Design review of a minibinder against DNA ADP-ribosyl glycohydrolase

The target was DNA ADP-ribosyl glycohydrolase from Mycobacterium bovis. The site spanned helices and loops, mixing exposed nonpolar side chains with glutamates and arginines.

Target sequence: MITYGSGDLLRADTEALVNTVNCVGVMGKGIALQFKRRYPEMFTAYEKACKRGEVTIGKMFVVDTGQLDGPKHIINFPTKKHWRAPSKLAYIDAGLIDLIRVIRELNIASVAVPPLGVGNGGLDWEDVEQRLVSAFQQLPDVDAVIYPPSGGSRAIEGVEGLRMTWGRAVILEAMRRYLQQRRAMEPWEDPAGISHLEIQKLMYFANEADPDLALDFTPGRYGPYSERVRHLLQGMEGAFTVGLGDGTARVLANQPISLTTKGTDAITDYLATDAAADRVSAAVDTVLRVIEGFEGPYGVELLASTHWVATREGAKEPATAAAAVRKWTKRKGRIYSDDRIGVALDRILMTA

Starting binder, 81 residues: MSKLDKQVQYLPLRIDDDTSDKEIEKITKYFEKFFPKDKAKEAVKELIEFREENSSIFSYRELREKFSEELEKLKKKFNKK

The predicted pose of the binder on its target:
Amino acid sequence: MITYGSGDLLRADTEALVNTVNCVGVMGKGIALQFKRRYPEMFTAYEKACKRGEVTIGKMFVVDTGQLDGPKHIINFPTKKHWRAPSKLAYIDAGLIDLIRVIRELNIASVAVPPLGVGNGGLDWEDVEQRLVSAFQQLPDVDAVIYPPSGGSRAIEGVEGLRMTWGRAVILEAMRRYLQQRRAMEPWEDPAGISHLEIQKLMYFANEADPDLALDFTPGRYGPYSERVRHLLQGMEGAFTVGLGDGTARVLANQPISLTTKGTDAITDYLATDAAADRVSAAVDTVLRVIEGFEGPYGVELLASTHWVATREGAKEPATAAAAVRKWTKRKGRIYSDDRIGVALDRILMTA
Amino acid sequence: MSKLDKQVQYLPLRIDDDTSDKEIEKITKYFEKFFPKDKAKEAVKELIEFREENSSIFSYRELREKFSEELEKLKKKFNKK
Repeated sequence: MITYGSGDLLRADTEALVNTVNCVGVMGKGIALQFKRRYPEMFTAYEKACKRGEVTIGKMFVVDTGQLDGPKHIINFPTKKHWRAPSKLAYIDAGLIDLIRVIRELNIASVAVPPLGVGNGGLDWEDVEQRLVSAFQQLPDVDAVIYPPSGGSRAIEGVEGLRMTWGRAVILEAMRRYLQQRRAMEPWEDPAGISHLEIQKLMYFANEADPDLALDFTPGRYGPYSERVRHLLQGMEGAFTVGLGDGTARVLANQPISLTTKGTDAITDYLATDAAADRVSAAVDTVLRVIEGFEGPYGVELLASTHWVATREGAKEPATAAAAVRKWTKRKGRIYSDDRIGVALDRILMTA
Repeated sequence: MSKLDKQVQYLPLRIDDDTSDKEIEKITKYFEKFFPKDKAKEAVKELIEFREENSSIFSYRELREKFSEELEKLKKKFNKK
């Protein structure tokens, strides 16, 4: 029997839950991150299996939960070779053959299935749904609960007692004060939150203001980028922030990130101490002063990229800075004029 | 000083003659709060023209100040009865 579920797949009353995974041992986003948090021993087994090359497209990686209550099996379905790579319908087709085999072999009576390869994988739901229905029609005695894609990120349940740290505090305070400033400067945009790109650029300037943050920026496609900032955001997703989940493939376009009520309360409480407030406020004050007038994804990328070439590559004259930024990628050469790079350079030199 | 004065000081970075029609439309809708509806688009267009005519003459800091002055001229021009 095929039915459709809504809400949290991890709360389904089925004997098995299907998880989406890559082949390299990372459960960093979306439903996979929720599975890692709820079934940490399953994640440890998955990670080890990936290191041995045992998790491959077209083969399920099944882990028993050992639970008396709840699902007996977690079926990890590889939908991507690497977390950065797109999914392909061929990966879904191959995996579904093996999923049906596993369900029969383990005599599984009920299973909850996510929208395989949709969202982070980039596949269209209509194509994937057709394949899911066709596959489970081969199993008429199995209760298959198909979960369609939902709008927005799901809040991650149950990281109780997540501790505020200085790095988390700088991100949260920068986010909420920057959003206020951006709304004041660009009221015609009406942003619902802050993109990952914007947060990266705010933290670039925070790290310049307080190097003890030690965020280790490197040149990326969209300017300076820190994996440590991404990791800090992942650690807060569903607890202090929401919106990082799916959509990193389209960093500029897709998902605003915002503070939860718990995140707002946590940063407010953290800043109530004299020492914590002074250090966080000093860094954030500096960031907001530096980026004033450059609010939005376009402006903060321009400013951070210009700062990088001026400070790391010595391009401190208008012509050399313009050449360096425009040469960084074809895209930057197309969207940033010499005039706009010169404006950004002037700001950087005045605030140095 | 109005909220528009603050936003206009930073417009020289954000708009030029290459700015998309869609973005100009968004800005124009916001300008309708401060100008007669039939004049809001013209006011935005005149600020873009002012920027393009003066960007090689003035520094960015000077251009920001000149935008505030130009806004005041446009308010007089388009709100005069």

Nothing here was measured; all structures and effects were predicted. Each variant was made from the template, meaning the best design up to that point.

Tryptophan in place of Ile27, in the binder's second helix, diminished predicted binding. Isoleucine had rested against the target's Trp188, whereas the variant could not be placed reliably. The larger ring may have been hard to accommodate.

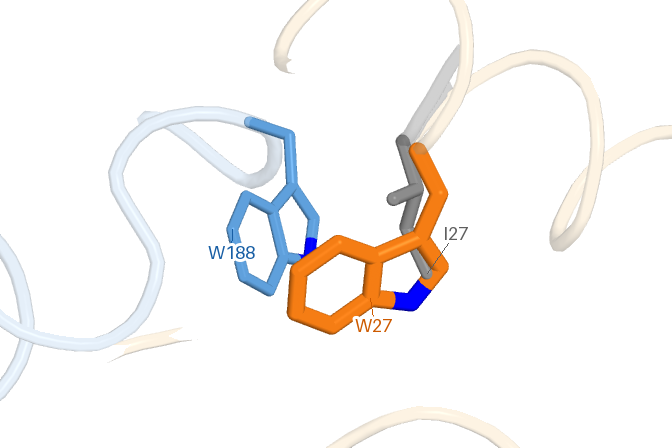
Tryptophan in place of Ile27, overlaid on the earlier pose beside target Trp188, with the old side chain gray, the new one orange and target residues blue. In every panel, a dashed line is a polar contact in that particular model; only those that persist from model to model count as bonds in the text.

With lysine in place of Ser56, in the third helix, the binder was predicted to associate more readily than the template. Neither residue held a steady contact, and binder Leu13 lost its backbone hydrogen bond to target Arg340, so the contacts did not explain the gain. The edit was kept.

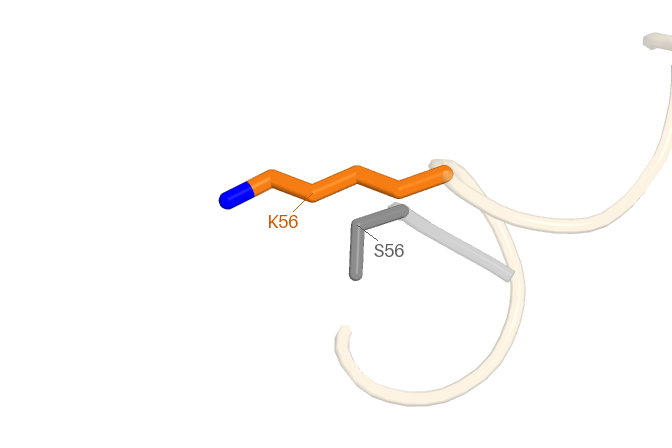
Lysine in place of binder Ser56.

Leucine in place of Tyr10, in the first helix, looked like a downgrade in silico. Tyrosine had lain against the target's Met185, Glu292 and Gly293 and hydrogen-bonded to Glu292. No dependable pose emerged with leucine, suggesting that this surface needed the broad ring, its hydroxyl or both.

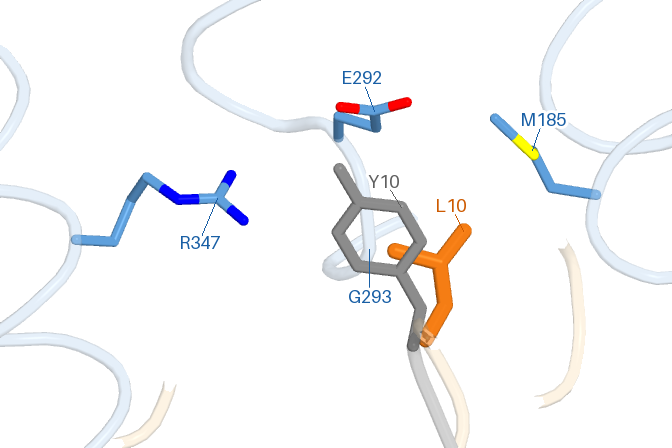
Leucine in place of Tyr10, with target Met185, Glu292, Gly293 and Arg347.

Lysine in place of Glu23, in the second helix, appeared to improve predicted binding. The glutamate had sat near the target's Glu186, while lysine lightly brushed Glu186, Trp188 and Glu189. Relief of repulsion beside this acidic loop probably helped, and the backbone of binder Pro12 also gained a hydrogen bond to target Arg340. This variant became the template.

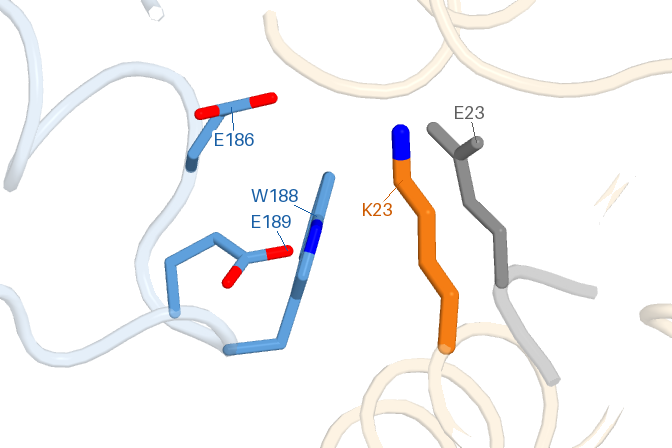
Lysine in place of Glu23, with target Glu186, Trp188 and Glu189.

With phenylalanine in place of Tyr30, also in the second helix, the modelled grip was far looser than before. Both rings met the target's Pro187 and Trp188, but the binder shifted. Its Gln7 left target Met185, its Arg14 lost a hydrogen bond to the Gly293 backbone, and its Asp16 lost a salt bridge to Arg340. The hydroxyl may have helped set the pose, though it had no evident bonding partner on the target.

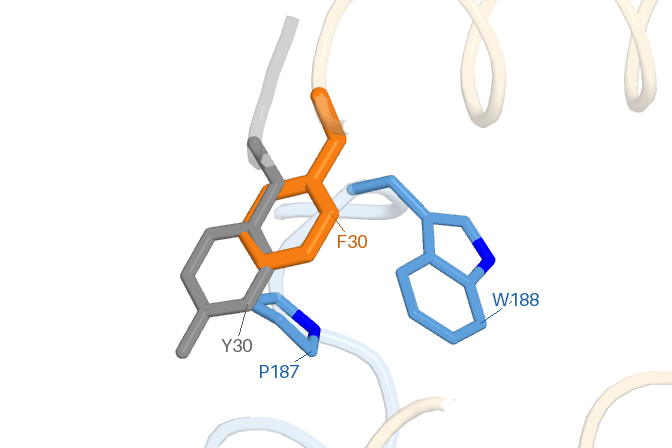
Phenylalanine in place of Tyr30, with target Pro187 and Trp188.

Predicted binding with proline in place of Asp17, in the loop after the first helix, was stronger. Aspartate had made no lasting contact, whereas proline settled against the target's Tyr298 and Ile335, plausibly supplying a nonpolar face and stiffening the loop. Binder Asp16 traded its Arg340 salt bridge for contact with Tyr298, binder Asp18 paired with target Arg334, and binder Lys23 came near the like charge of target Arg182. The proline was carried forward.

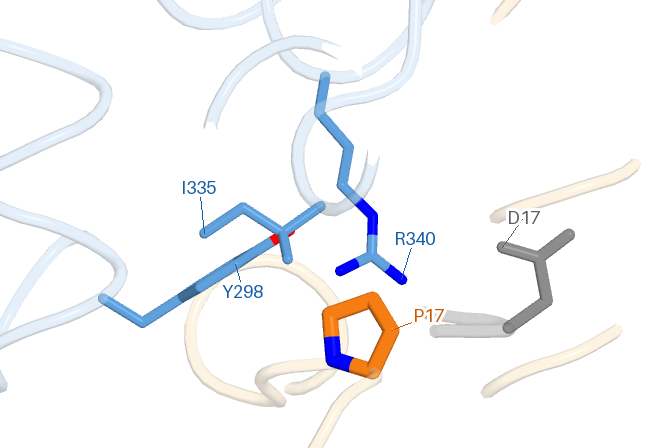
Proline in place of Asp17, with target Tyr298, Ile335 and Arg340 and the old binder overlaid on the new pose.

Lysine in place of Gln7, in the first helix, greatly diminished computed binding. Glutamine had hydrogen-bonded to the backbone of target Ala184 and nestled against Met185, Pro187 and Trp188. Lysine kept none of this, and the pose moved. Binder Ile15 found new contacts, but Tyr10, Pro12 and Leu13 each lost one, suggesting that the neutral amide had anchored the helix.

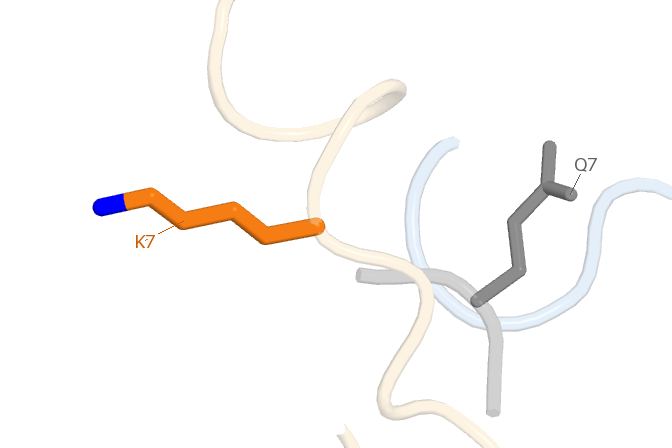
Lysine in place of Gln7, with the old binder overlaid on the new pose.

With methionine in place of Ile27, the binder was expected to associate far less readily. Methionine still reached target Trp188, but the binder moved, bringing its Phe31 onto Trp188 and its Tyr60 onto Glu292 while its Gln7 lost hold of Ala184, Met185 and Trp188. Together with the tryptophan result, this pointed to a need for isoleucine's compact, branched shape.

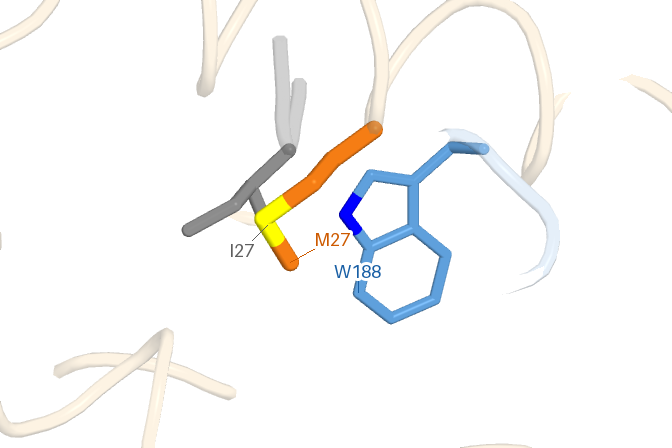
Methionine in place of Ile27, with target Trp188.

Glutamine in place of Arg61, in the fourth helix, looked like a wash in silico. Neither side chain engaged the target consistently, and the template stayed as it was.

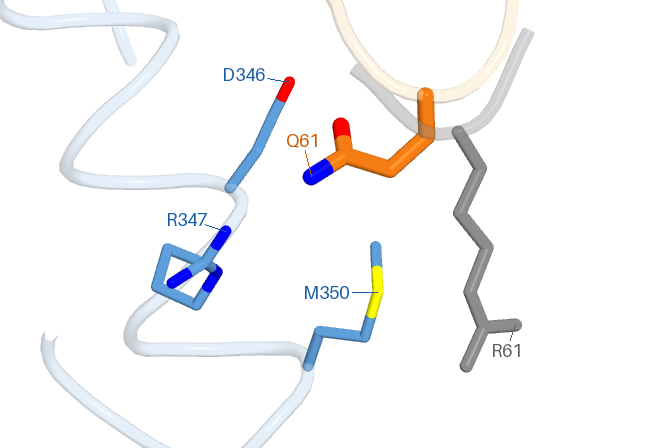
Glutamine in place of Arg61, with target Asp346, Arg347 and Met350.

Lysine in place of Glu52, in the third helix, appeared to impair predicted binding severely. Glutamate had formed a salt bridge with target Arg340; lysine found no partner and may have been repelled. Binder Gln7, Leu13 and Asp16 also lost contact with target Trp188, Arg340 and Tyr298, respectively.

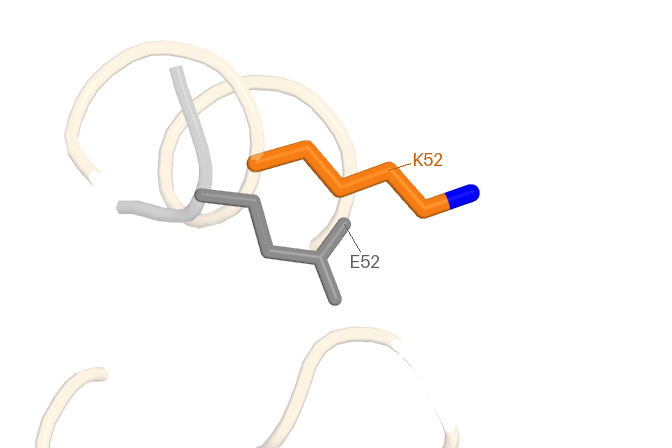
Lysine in place of Glu52, with the old binder overlaid on the new pose.

With valine in place of Tyr30, the computed grip was looser than before. Valine still touched the target's Pro187 and Trp188, but binder Lys23 no longer lay against target Glu189. As with phenylalanine, nonpolar contact alone seemed unable to replace tyrosine.

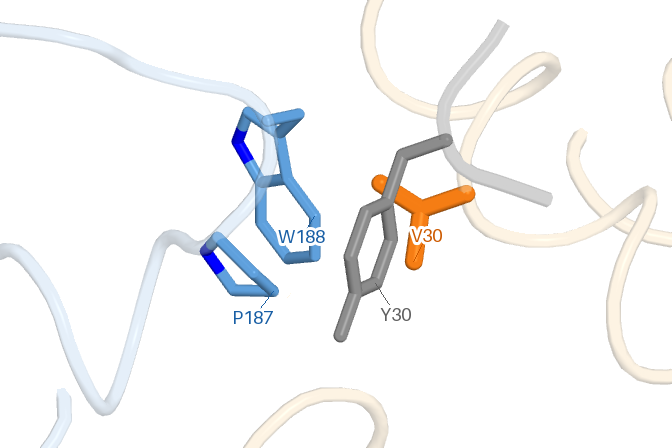
Valine in place of Tyr30, with target Pro187 and Trp188.

Modelled binding with isoleucine in place of Asp16, in the binder's loop, was much weaker. Aspartate had leaned on target Tyr298, whereas isoleucine lay against Arg340 and hydrogen-bonded to it through the backbone. Binder Pro12 and Leu13 lost their own contacts with that arginine, and binder Gln7 left Trp188, so the new interactions may have displaced more useful ones.

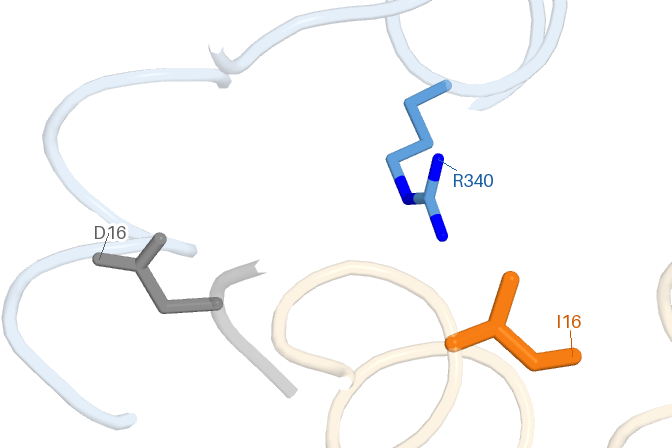
Isoleucine in place of Asp16, with target Arg340 and the old binder overlaid on the new pose.

Arginine in place of Lys6, in the first helix, roughly preserved predicted binding. Lysine had grazed target Met185, and arginine only grazed Met185 and Glu292, consistent with a peripheral position. The edit was not kept.

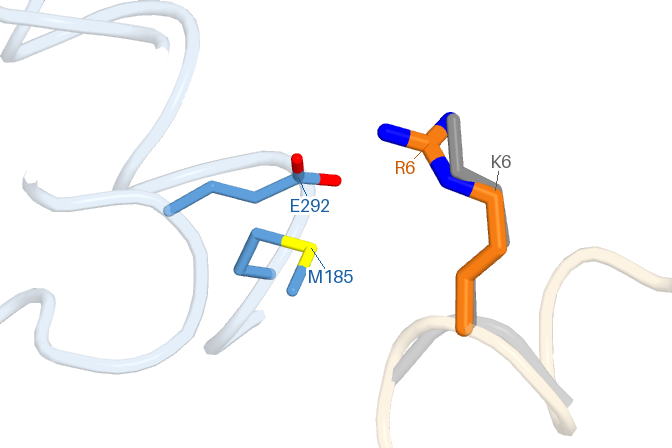
Arginine in place of Lys6, with target Met185 and Glu292.

With asparagine in place of Arg51, in the third helix, the binder was predicted to associate about as readily as the template. Arginine's glancing contact with target Val343 disappeared, as did binder Leu13's contact with Arg340, apparently at little cost. The template was unchanged.

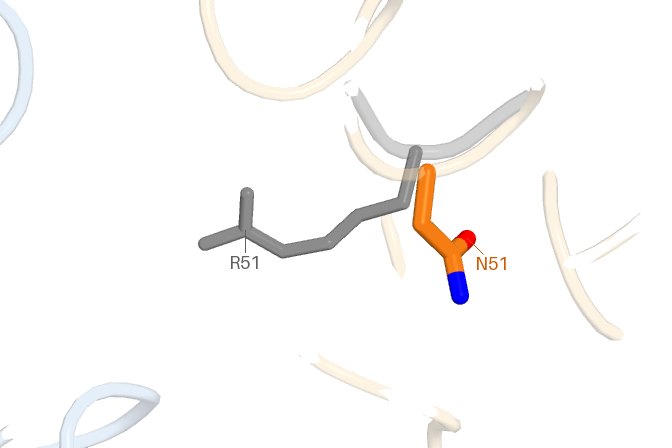
Asparagine in place of Arg51, with the old binder overlaid on the new pose.

Phenylalanine in place of Arg51 looked like an upgrade in silico. Where arginine had only skimmed target Val343, the ring pressed against both Val343 and Arg340, although binder Glu52 lost its salt bridge to the latter. Since asparagine had removed the same charge without benefit, the added packing was the likelier cause. This variant became the template.

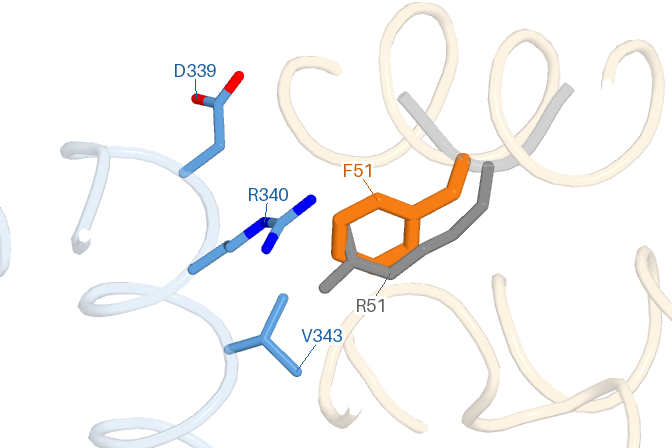
Phenylalanine in place of Arg51, with target Asp339, Arg340 and Val343.

Computed binding with tyrosine in place of Asp16 was about the same. Tyrosine kept the contact with target Tyr298 and added Arg340. Binder Arg14 gained contacts with target Trp188 and the Glu295 backbone, and binder Phe51 reached Asp339, but binder Leu11 left Trp188 and Leu13 left Arg340 and Val343. Gains and losses may have cancelled, and aspartate stayed.

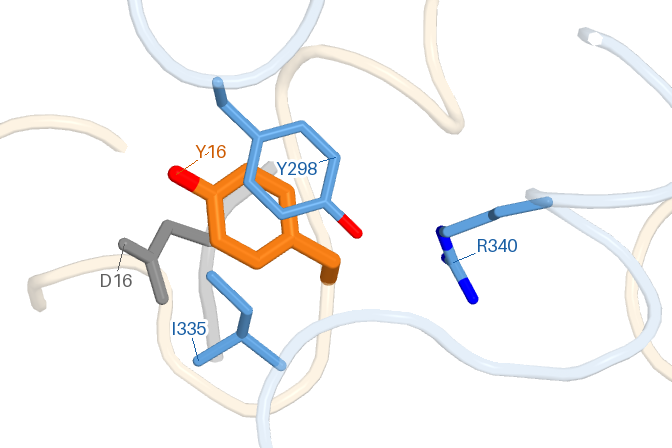
Tyrosine in place of Asp16, with target Tyr298, Ile335 and Arg340 and the old binder overlaid on the new pose.

The best design carried proline in place of Asp17, lysine in place of both Glu23 and Ser56, and phenylalanine in place of Arg51. It was predicted to bind far better than the start, with a confidently modelled interface.

Final binder: MSKLDKQVQYLPLRIDPDTSDKKIEKITKYFEKFFPKDKAKEAVKELIEFFEENSKIFSYRELREKFSEELEKLKKKFNKK

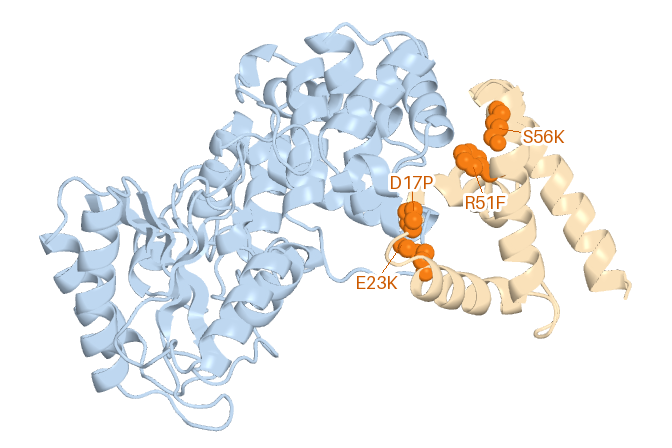
The final complex, with the target pale blue, the binder pale orange and side chains that differ from the start as orange spheres.

Along the target's stretch from Ala184 to Glu189, the predictions favored a binder with glutamine at position 7 to hydrogen-bond to the backbone, tyrosines at 10 and 30, compact isoleucine at 27 against Trp188, and lysine at 23, which ultimately formed salt bridges with Glu186 and Glu189. Across the rest of the site they favored proline at 17 against target Tyr298 and Ile335, an aromatic ring at 51 against Arg340 and Val343, and lysine at 56, which ended up against Asp339.

The edits tried at binder positions 6 and 61 made little difference, and position 16 tolerated tyrosine but not isoleucine. The predictions argued against lysine at 7 or 52, leucine at 10, longer or bulkier side chains at 27, and phenylalanine or valine at 30, with several of the largest setbacks accompanying a shift of the whole binder.